Sequence changes in a minibinder against a Clp R domain-containing protein

The target was a Clp R domain-containing protein from Chroococcaceae.

Target sequence: MYERFTEEACRVIMLAEEEARRLGRTWIGTEHILLALIGQGSGTTTEVLNQLGVNLTETRIEVEKITGFSPGVTIDEIFEFTPKVMRVLELSAKEALQLGCNFISTEHLLLALIQEKESVAVRVLKSLGIELSQVRDQVLHKVKG

Starting binder sequence: MKEKKLKKLIKKVKKNIKKLKKLKKKLKKNDDEEDEVKYVIVVAIIQFLLHKIDRILKDYDNPPVKKIAKKLKKEFKKLQ

Predicted structure:
């Protein structure tokens, strides 16, 4: 990946493709970005989500419950982000610029993701009993502190 | 099938590199926040498309496409 995204943020996007493929999708949605943020296994965003009780196993179950699973579908290539993921990428860039950051980090992705309130990712977090304000506050605390 | 997908991906990479060149020129002339955001998004799209090309080429050897992809990666890197 390039100088606008951190290496971790690039890895999250690539992991999101793998999550979409696993679910039988030809596009990357917000739920796949969420799964990737949890599943990358290290860094501030994973730590915050884990501390708030968000784990990969339960989140995968909830994503499958909400979106369905398409077993037996052969996935060719994932060419596209959904419109909501495109907005998440736009918002993460705006967050990074407003904070004076040279790079878009996984923290900016997570902050942008929870702002997309009508997304599957937000629906999943709410279904798991997660307070989005707590996610925001803890991410901001770690970034600024 | 894989060759058709690779040609499609290459076409999309070329289209987005052209868009990135236009945005870079615009940003040199006028430092607009909306255009900076668009620039970052186009970078992300190109990187995602190049990753998909690399994954296909890992399992399907196509030297002509591999050569084109390498050239496009160099061109993309120069724009940053």
């Amino acid at each position: 990946m390039y100088e606008r995204f951190t290496e971790e943020a690039c890895r999250v996007i690539m992991l999101a493709e793998e999550e979409a493929r696993r679910l039988g999708r030809t596009w990357i949605g917000t739920e796949h970005i969420l799964l990737a943020l949890i599943g990358q296994g290290s860094g501030t965003t994973t730590e915050v989500l884990n501390q708030l009780g968000v784990n990969l196993t339960e989140t995968r179950i909830e994503v499958e419950k909400i979106t369905g699973f398409s077993p037996g579908v052969t996935i060719d290539e994932i060419f596209e982000f959904t419109p909501k993921v495109m907005r998440v990428l736009e918002l993460s860039a705006k967050e990074a610029l407003q904070l004076g950051c040279n790079f878009i980090s996984t923290e900016h992705l997570l902050l942008a993701l929870i702002q997309e309130k009508e997304s599957v990712a937000v629906r999943v977090l709410k279904s798991l009993g997660i307070e989005l304000s707590q996610v925001r506050d803890q991410v901001l605390h770690k970034v600024k502190g | 099938m894989k060759e058709k997908k690779l040609k499609k991906l290459i076409k999309k990479v070329k289209k987005n590199i052209k868009k990135l060149k236009k945005l870079k020129k615009k940003l040199k002339k006028n430092d607009d926040e909306e255009d900076e955001v668009k620039y970052v998004i186009v970078v992300a799209i190109i990187q995602f498309l190049l990753h998909k090309i690399d994954r296909i080429l890992k399992d399907y050897d196509n030297p002509p496409v591999k050569k084109i992809a390498k050239k496009l990666k160099k061109e993309f890197k120069k724009l940053q």

All structures and binding outcomes described here were predicted by computation, and none was measured.

1. The K8T/Q47W/F48H mutant showed reduced predicted binding relative to the starting design, which remained the template. In that design, binder Phe48 lay against target Ile13, Glu17, Phe79 and Phe81, binder Lys8 touched target Phe79, and binder Gln47 had no consistent partner. The mutant could not be placed reliably on the target, so its contacts were unknown. A polar histidine may have suited this largely hydrophobic patch poorly, but the changes were not separated.

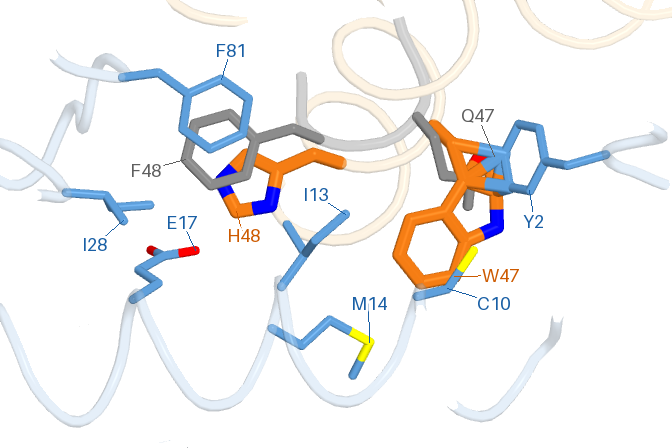
F48H and Q47W near target Cys10, Ile13, Met14, Glu17 and Phe81, with old side chains in gray, new ones in orange and target residues in blue. Dashes in these pictures mark polar contacts in a single prediction; only those that persist from model to model count as bonds in the text.

2. The binder bearing V40A and I41V outperformed the template in predicted binding. Binder Val40 had pressed against target Arg4, Phe5, Ala93 and Ile104, whereas Ala40 only grazed that area. Binder Val41 kept the isoleucine's contacts with target Leu89 and Glu90. Elsewhere, binder Lys8 and Leu9 reached target Ile78, and binder Leu27 reached target Tyr2, suggesting that less bulk on helix 2 let the binder seat better. This mutant became the template.

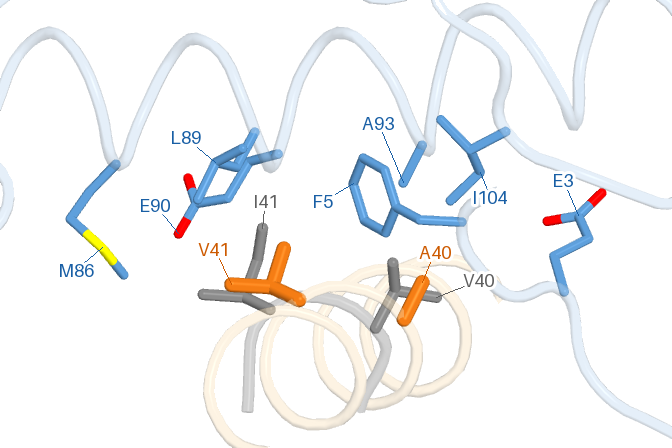
V40A and I41V with target Phe5, Leu89, Glu90, Ala93 and Ile104.

3. In essence, H51R left predicted binding as it was. Binder His51, on helix 2, had rested on target Cys10 and Met14. The arginine retained Cys10 and exchanged the Met14 contact for a salt bridge to target Glu7. Gain and loss may have cancelled, and the change was not kept.

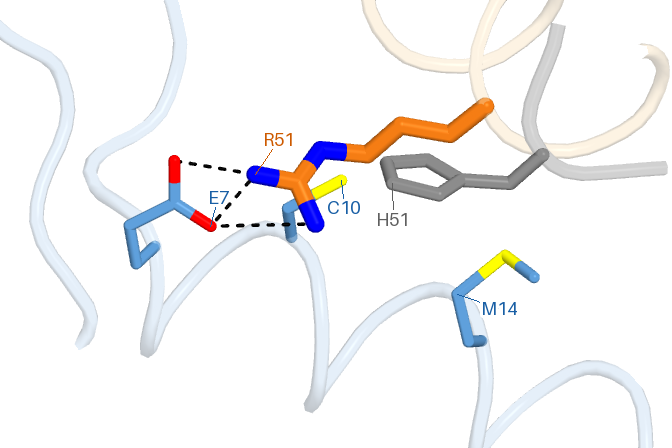
H51R with target Glu7, Cys10 and Met14.

4. With L27F engineered into it, the binder was predicted to be an essentially unchanged partner. Binder Leu27, on helix 1, had touched target Tyr2, but the phenylalanine made no lasting contact, while binder Gln47 gained target Arg4 and Phe5. The leucine's contact thus appeared dispensable or readily offset. The template was retained.

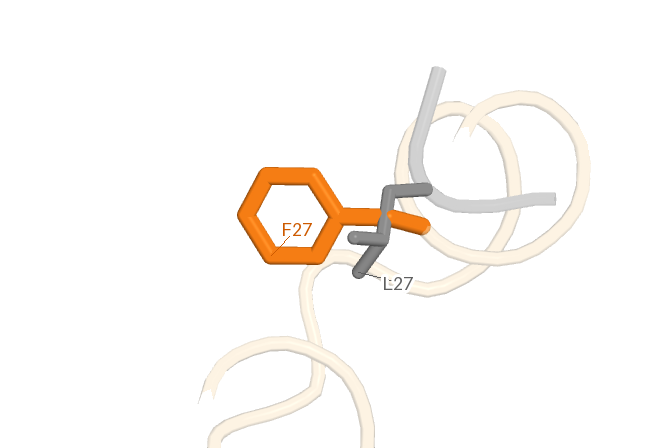
L27F, with the old binder laid onto the new pose and no target residue close enough to be drawn.

5. The L27Y/V37I/A44V mutant showed about the same predicted binding as the template and was not adopted. Binder Tyr27 also lost target Tyr2. On helix 2, Ile37 added target Ala93 to the valine's contacts with Glu90 and Lys94, and binder Val44 sat on target Phe5 as the alanine had. Slightly larger aliphatic groups seemed to be accommodated at both sites without net benefit.

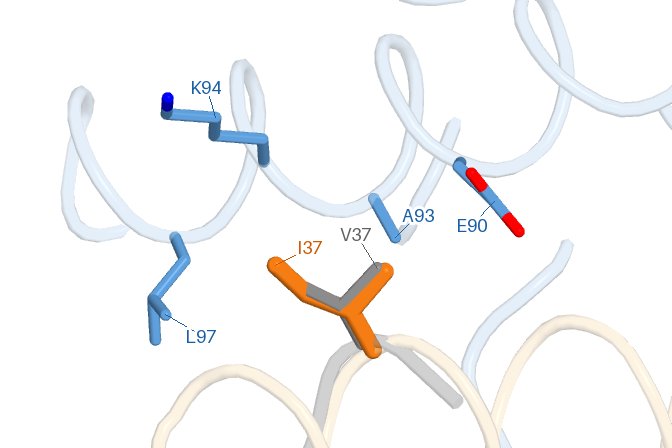
V37I with target Glu90, Ala93, Lys94 and Leu97.

6. The binder bearing L49Y far outperformed the template in predicted binding and replaced it. Binder Leu49, on helix 2, had no regular contact with the target, whereas Tyr49 brushed the target loop at Ile78, Phe79 and Glu80. Binder Gln47 lost its contact with target Cys10. A long aromatic side chain with a polar tip plausibly suited this partly hydrophobic, partly acidic loop, although such light contacts did not explain the size of the gain.

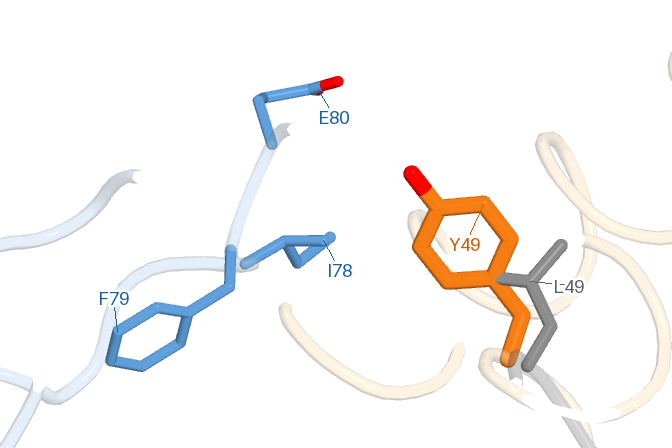
L49Y with target Ile78, Phe79 and Glu80.

7. The net effect of E36Y, V37E and K52M was to reduce predicted binding sharply, and they were discarded. Binder position 36 moved from target Tyr2 to Leu97. Binder Glu37 lost target Ala93 while staying against Glu90 and Lys94, and binder Met52 only skimmed target Glu17 and Phe79, without the lysine's salt bridge to Glu17. A carboxylate in a packed site beside another glutamate was a plausible cost, though no change was isolated. New packing elsewhere, including binder Ile45 on target Phe81, did not compensate.

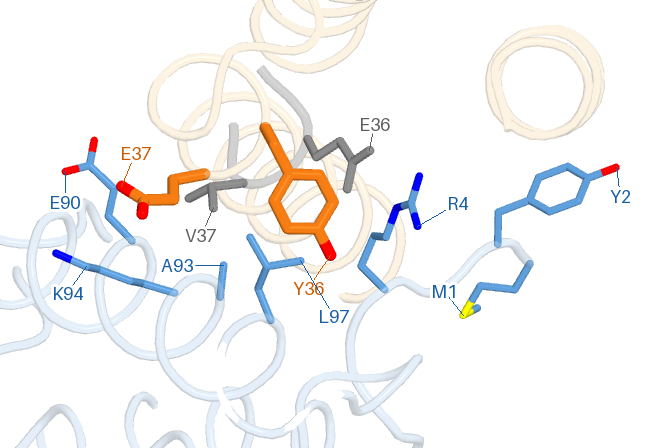
V37E and E36Y with target Tyr2, Glu90, Ala93, Lys94 and Leu97.

8. With K52R introduced, the target was expected to find the binder neither a tighter nor a looser partner. Like the lysine, binder Arg52 formed a salt bridge with target Glu17 while lying near the positive target Arg21. The same balance of attraction and repulsion probably persisted, and the template kept Lys52.

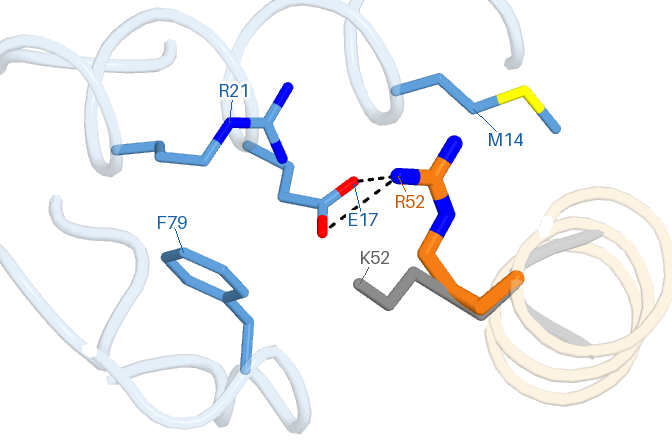
K52R with target Met14, Glu17, Arg21 and Phe79.

9. The K5N/K12V/Y49M mutant showed reduced predicted binding and was set aside. On helix 1, Asn5 made a hydrogen bond to target Asp76 in place of a salt bridge, and binder Val12 lost the lysine's packing on target Ile78 and its salt bridge to Glu80. Binder Met49, Lys8 and Leu9 settled against target Phe79. Removing positive charge opposite this acidic loop may have mattered, but could not be distinguished from losing the tyrosine.

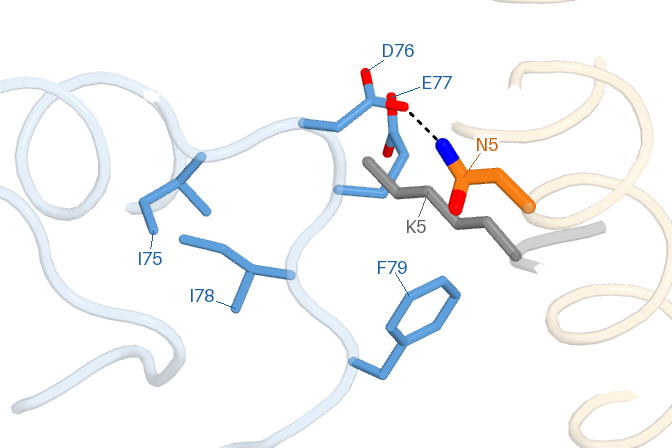
K5N with the target loop from Ile75 to Phe79.

10. The binder bearing F48L underperformed the template in predicted binding. Binder Phe48 had spanned target Ile13, Met14, Glu17, Ile28 and Phe81. The leucine held only Ile13 and Phe81 of these and turned toward target Phe5 and Cys10. Binder Gln47 gained a hydrogen bond to the backbone of target Phe5, but binder Leu27 and Glu36 lost target Tyr2. This single change suggested that a phenyl ring fitted the patch better than a smaller branched group, and Phe48 was kept.

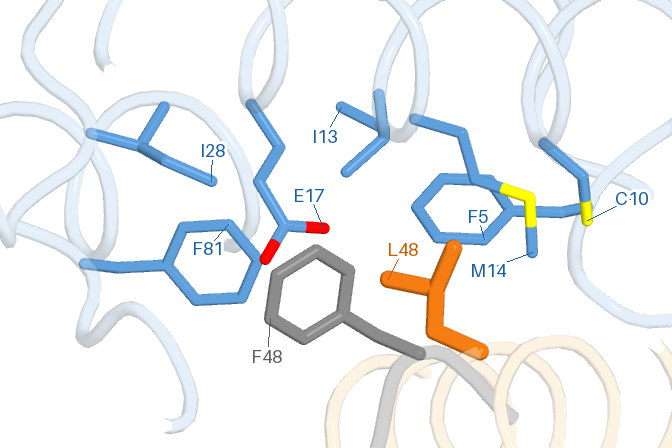
F48L with target Phe5, Cys10, Ile13, Met14, Ile28 and Phe81.

11. Together, K12I, L27A and E33M greatly weakened predicted binding, and none was kept. Binder Ile12 gave up target Ile78 and the salt bridge to Glu80, while binder Ala27 and Glu36 no longer reached target Tyr2. Binder Met33 lay on target Leu97 as the glutamate had. Since position 27 had lost its contact before without net harm, Lys12 was the likelier loss, although the small alanine could also have loosened the binder's own packing.

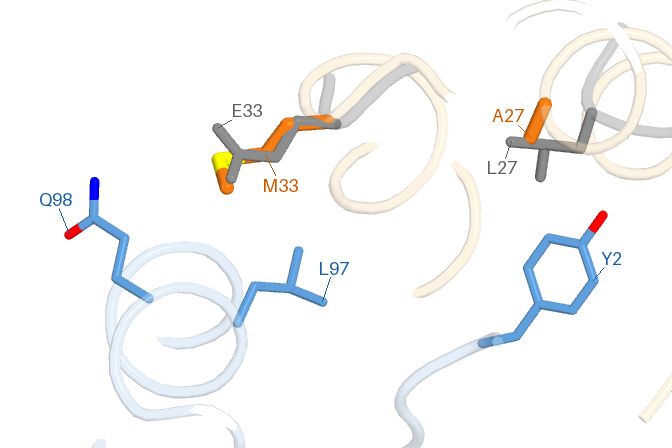
E33M and L27A with target Tyr2, Leu97 and Gln98.

12. With L27I, F48L and Y49N built in, the binder was predicted to be a looser partner. It shifted on the target, and Leu48 retained only target Ile13 from the phenylalanine's patch. Binder Asn49 no longer reached the target loop, and binder Ile27 lost target Tyr2. The result agreed with that of F48L alone and so said little about the other changes. The template stood.

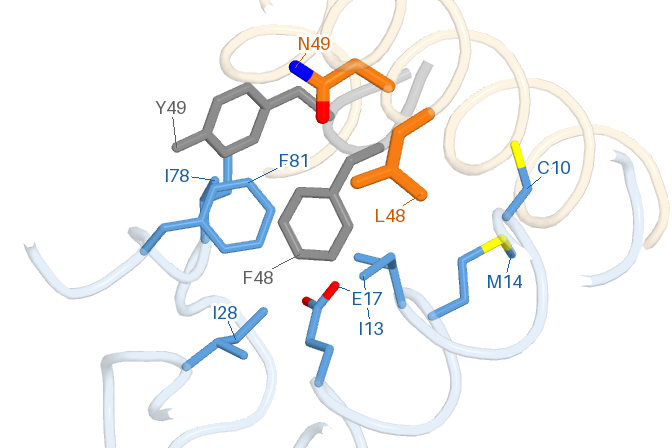
F48L and Y49N with target Ile13, Met14, Glu17, Ile28, Ile78 and Phe81.

13. The K2L/E36R/K52Q mutant showed improved predicted binding and became the template. Binder position 2 had no stable contact before or after. Binder Arg36 kept target Tyr2, reached Leu97 and formed a salt bridge with Glu3. Binder Gln52 gave up the salt bridge to target Glu17, removed a positive charge near Arg21 and hydrogen-bonded to the Phe79 backbone. Binder Tyr49 gained a hydrogen bond to target Glu80, and binder Phe48 exchanged target Ile13, Met14 and Glu17 for Phe79. Better polar pairing at position 36, 52 or both probably contributed.

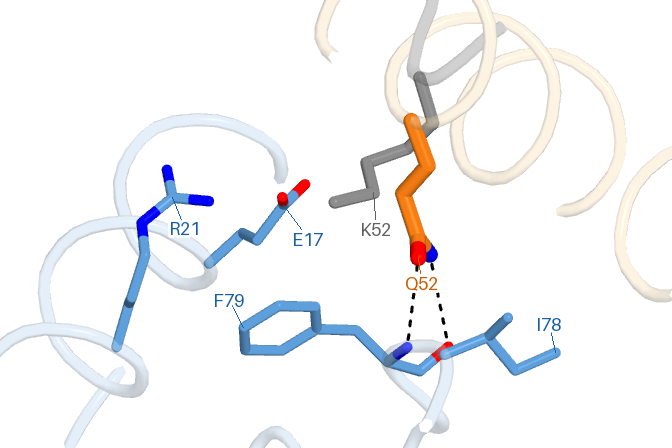
K52Q with target Glu17, Arg21, Ile78 and Phe79.

14. The binder bearing E33S, F48W and Q52R fell short of the template in predicted binding and was dropped. Binder Trp48 added target Ile13, Met14 and a hydrogen bond to Glu17, while binder position 33 remained marginal. Binder Arg52 traded the backbone hydrogen bond for a salt bridge to target Glu17, returning positive charge near Arg21, and binder Tyr49 lost its hydrogen bond to target Glu80. A poorer hold on the loop may have outweighed the larger ring's wider contact.

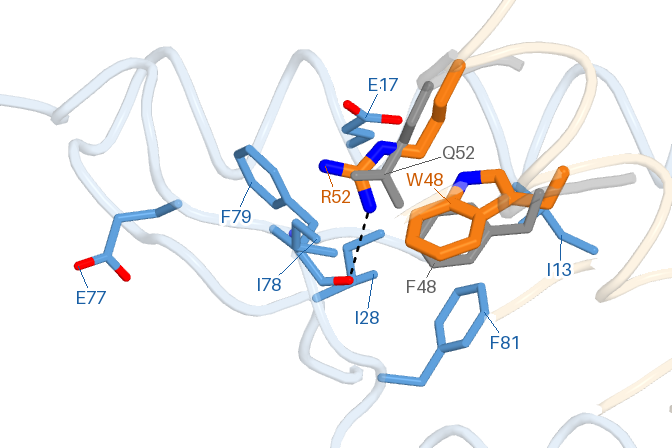
F48W and Q52R with target Ile13, Glu17, Ile28, Phe79 and Phe81.

15. Overall, K5Y, Y39F and R55K left predicted binding much as it was, and they were not carried forward. Binder Tyr5 stayed against target Asp76, Glu77 and Ile78 but lacked the lysine's hydrogen bond to the Ile75 backbone. Binder Phe39 kept target Tyr2, and binder Lys55 kept the salt bridge to target Glu17 while avoiding Arg21. That relief and broader packing by binder Phe48 may have offset the lost hydrogen bonds, including those from binder Tyr49 and Gln52.

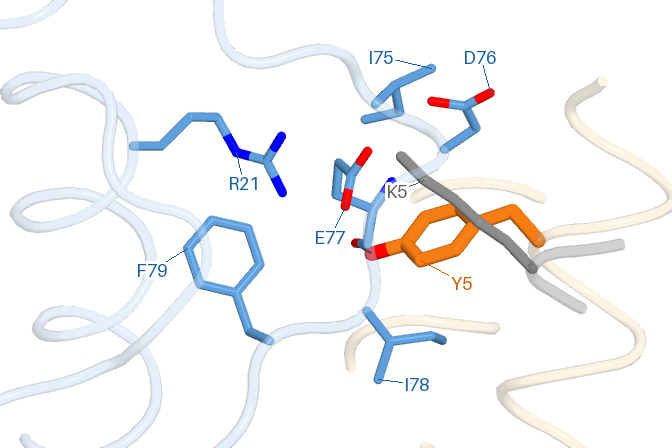
K5Y with target Arg21 and the loop from Ile75 to Phe79.

16. With A40K and R55S introduced, the target was expected to find the binder a much looser partner. Where binder Ala40 had made only glancing contact, Lys40 pressed on target Ala93, Leu97 and Ile104 and took over the Glu3 salt bridge from binder Arg36. Binder Ser55 lost the arginine's salt bridge to target Glu17. Either that loss or a long charged side chain in a hydrophobic site could have been responsible, and the template was unchanged.

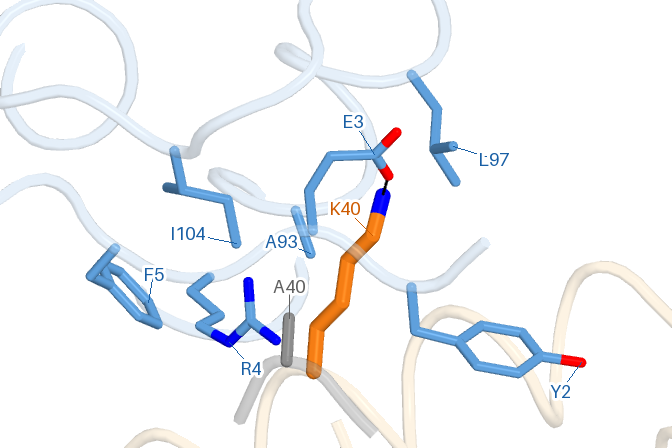
A40K with target Glu3, Phe5, Ala93, Leu97 and Ile104.

17. The K12D/V37L/I45K mutant showed greatly reduced predicted binding and was rejected. Binder Asp12 put a negative charge beside target Glu80, formerly the lysine's salt-bridge partner. Binder Lys45 brought a charged side chain against target Phe81 and Met86, where isoleucine had lain. Binder Leu37 preserved the valine's contacts, so the charge changes were the more plausible causes, though neither was tested alone.

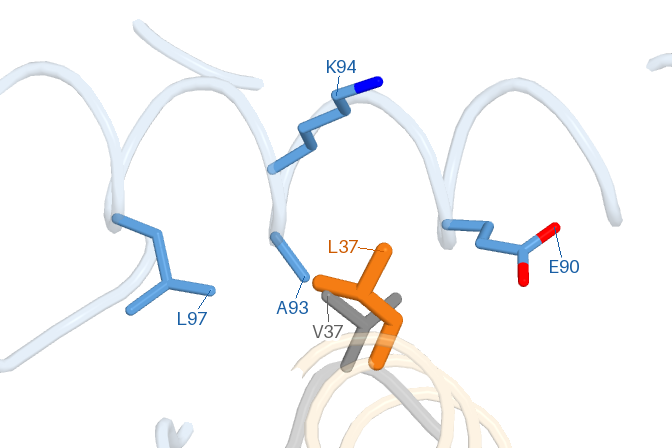
V37L with target Glu90, Ala93, Lys94 and Leu97.

18. The binder bearing V42T performed like the template in predicted binding. Neither valine nor the similarly sized threonine engaged the target consistently from this helix 2 position, which probably explained the neutral result. The change was not kept.

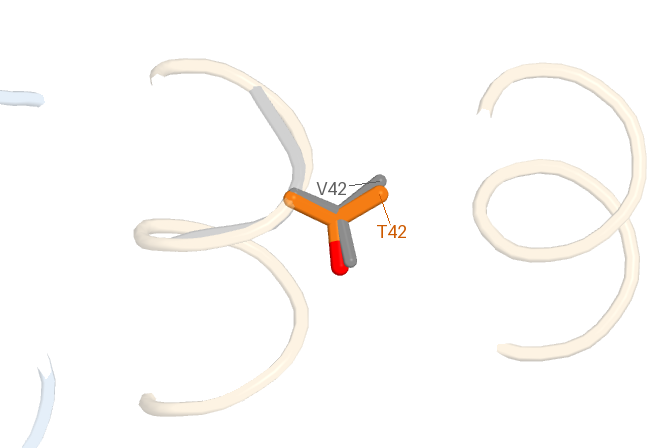
V42T, with no target residue close enough to be drawn.

The best design was mutant 13, which carried K2L, E36R, V40A, I41V, L49Y and K52Q. Its interface was modelled with confidence, and its predicted binding was far better than that of the starting design.

Final binder sequence: MLEKKLKKLIKKVKKNIKKLKKLKKKLKKNDDEEDRVKYAVVVAIIQFYLHQIDRILKDYDNPPVKKIAKKLKKEFKKLQ

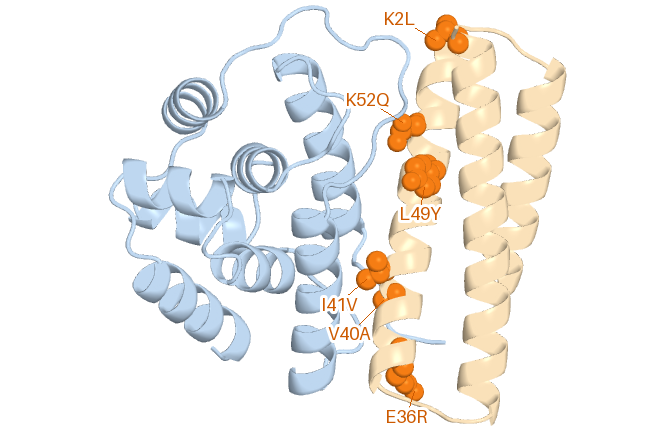
The final complex, with the target in pale blue, the binder in pale orange and side chains that differ from the start as orange spheres.

The predictions favored a hydrophobic face on binder helix 2, compact at one end and aromatic at the other. Binder Val37, Ala40, Val41 and Ala44 faced target Phe5, Leu89, Glu90, Ala93 and Lys94, and trimming positions 40 and 41 together helped. Binder Ile45 covered target Phe81 and Met86, and binder Phe48 lay on target Ile28, Phe79 and Phe81. Tyrosine at binder position 49, beside target Glu80, gave the clearest gain from a single change.

Around this face, the predictions favored basic side chains opposite acidic ones: binder Lys5 along target Asp76 and Glu77, and binder Lys12, Arg36 and Arg55 paired with target Glu80, Glu3 and Glu17, respectively. Tyrosine at position 5 and lysine at 55 were tolerated in combination. At position 52, where basic residues lay close to target Arg21, the best design used a neutral glutamine bonded to the target backbone. The predictions disfavored replacing binder Phe48, most directly with leucine. Mutants that removed binder Lys12 or placed a charge at position 37, 40 or 45 were also predicted to bind less well, although each carried other changes too.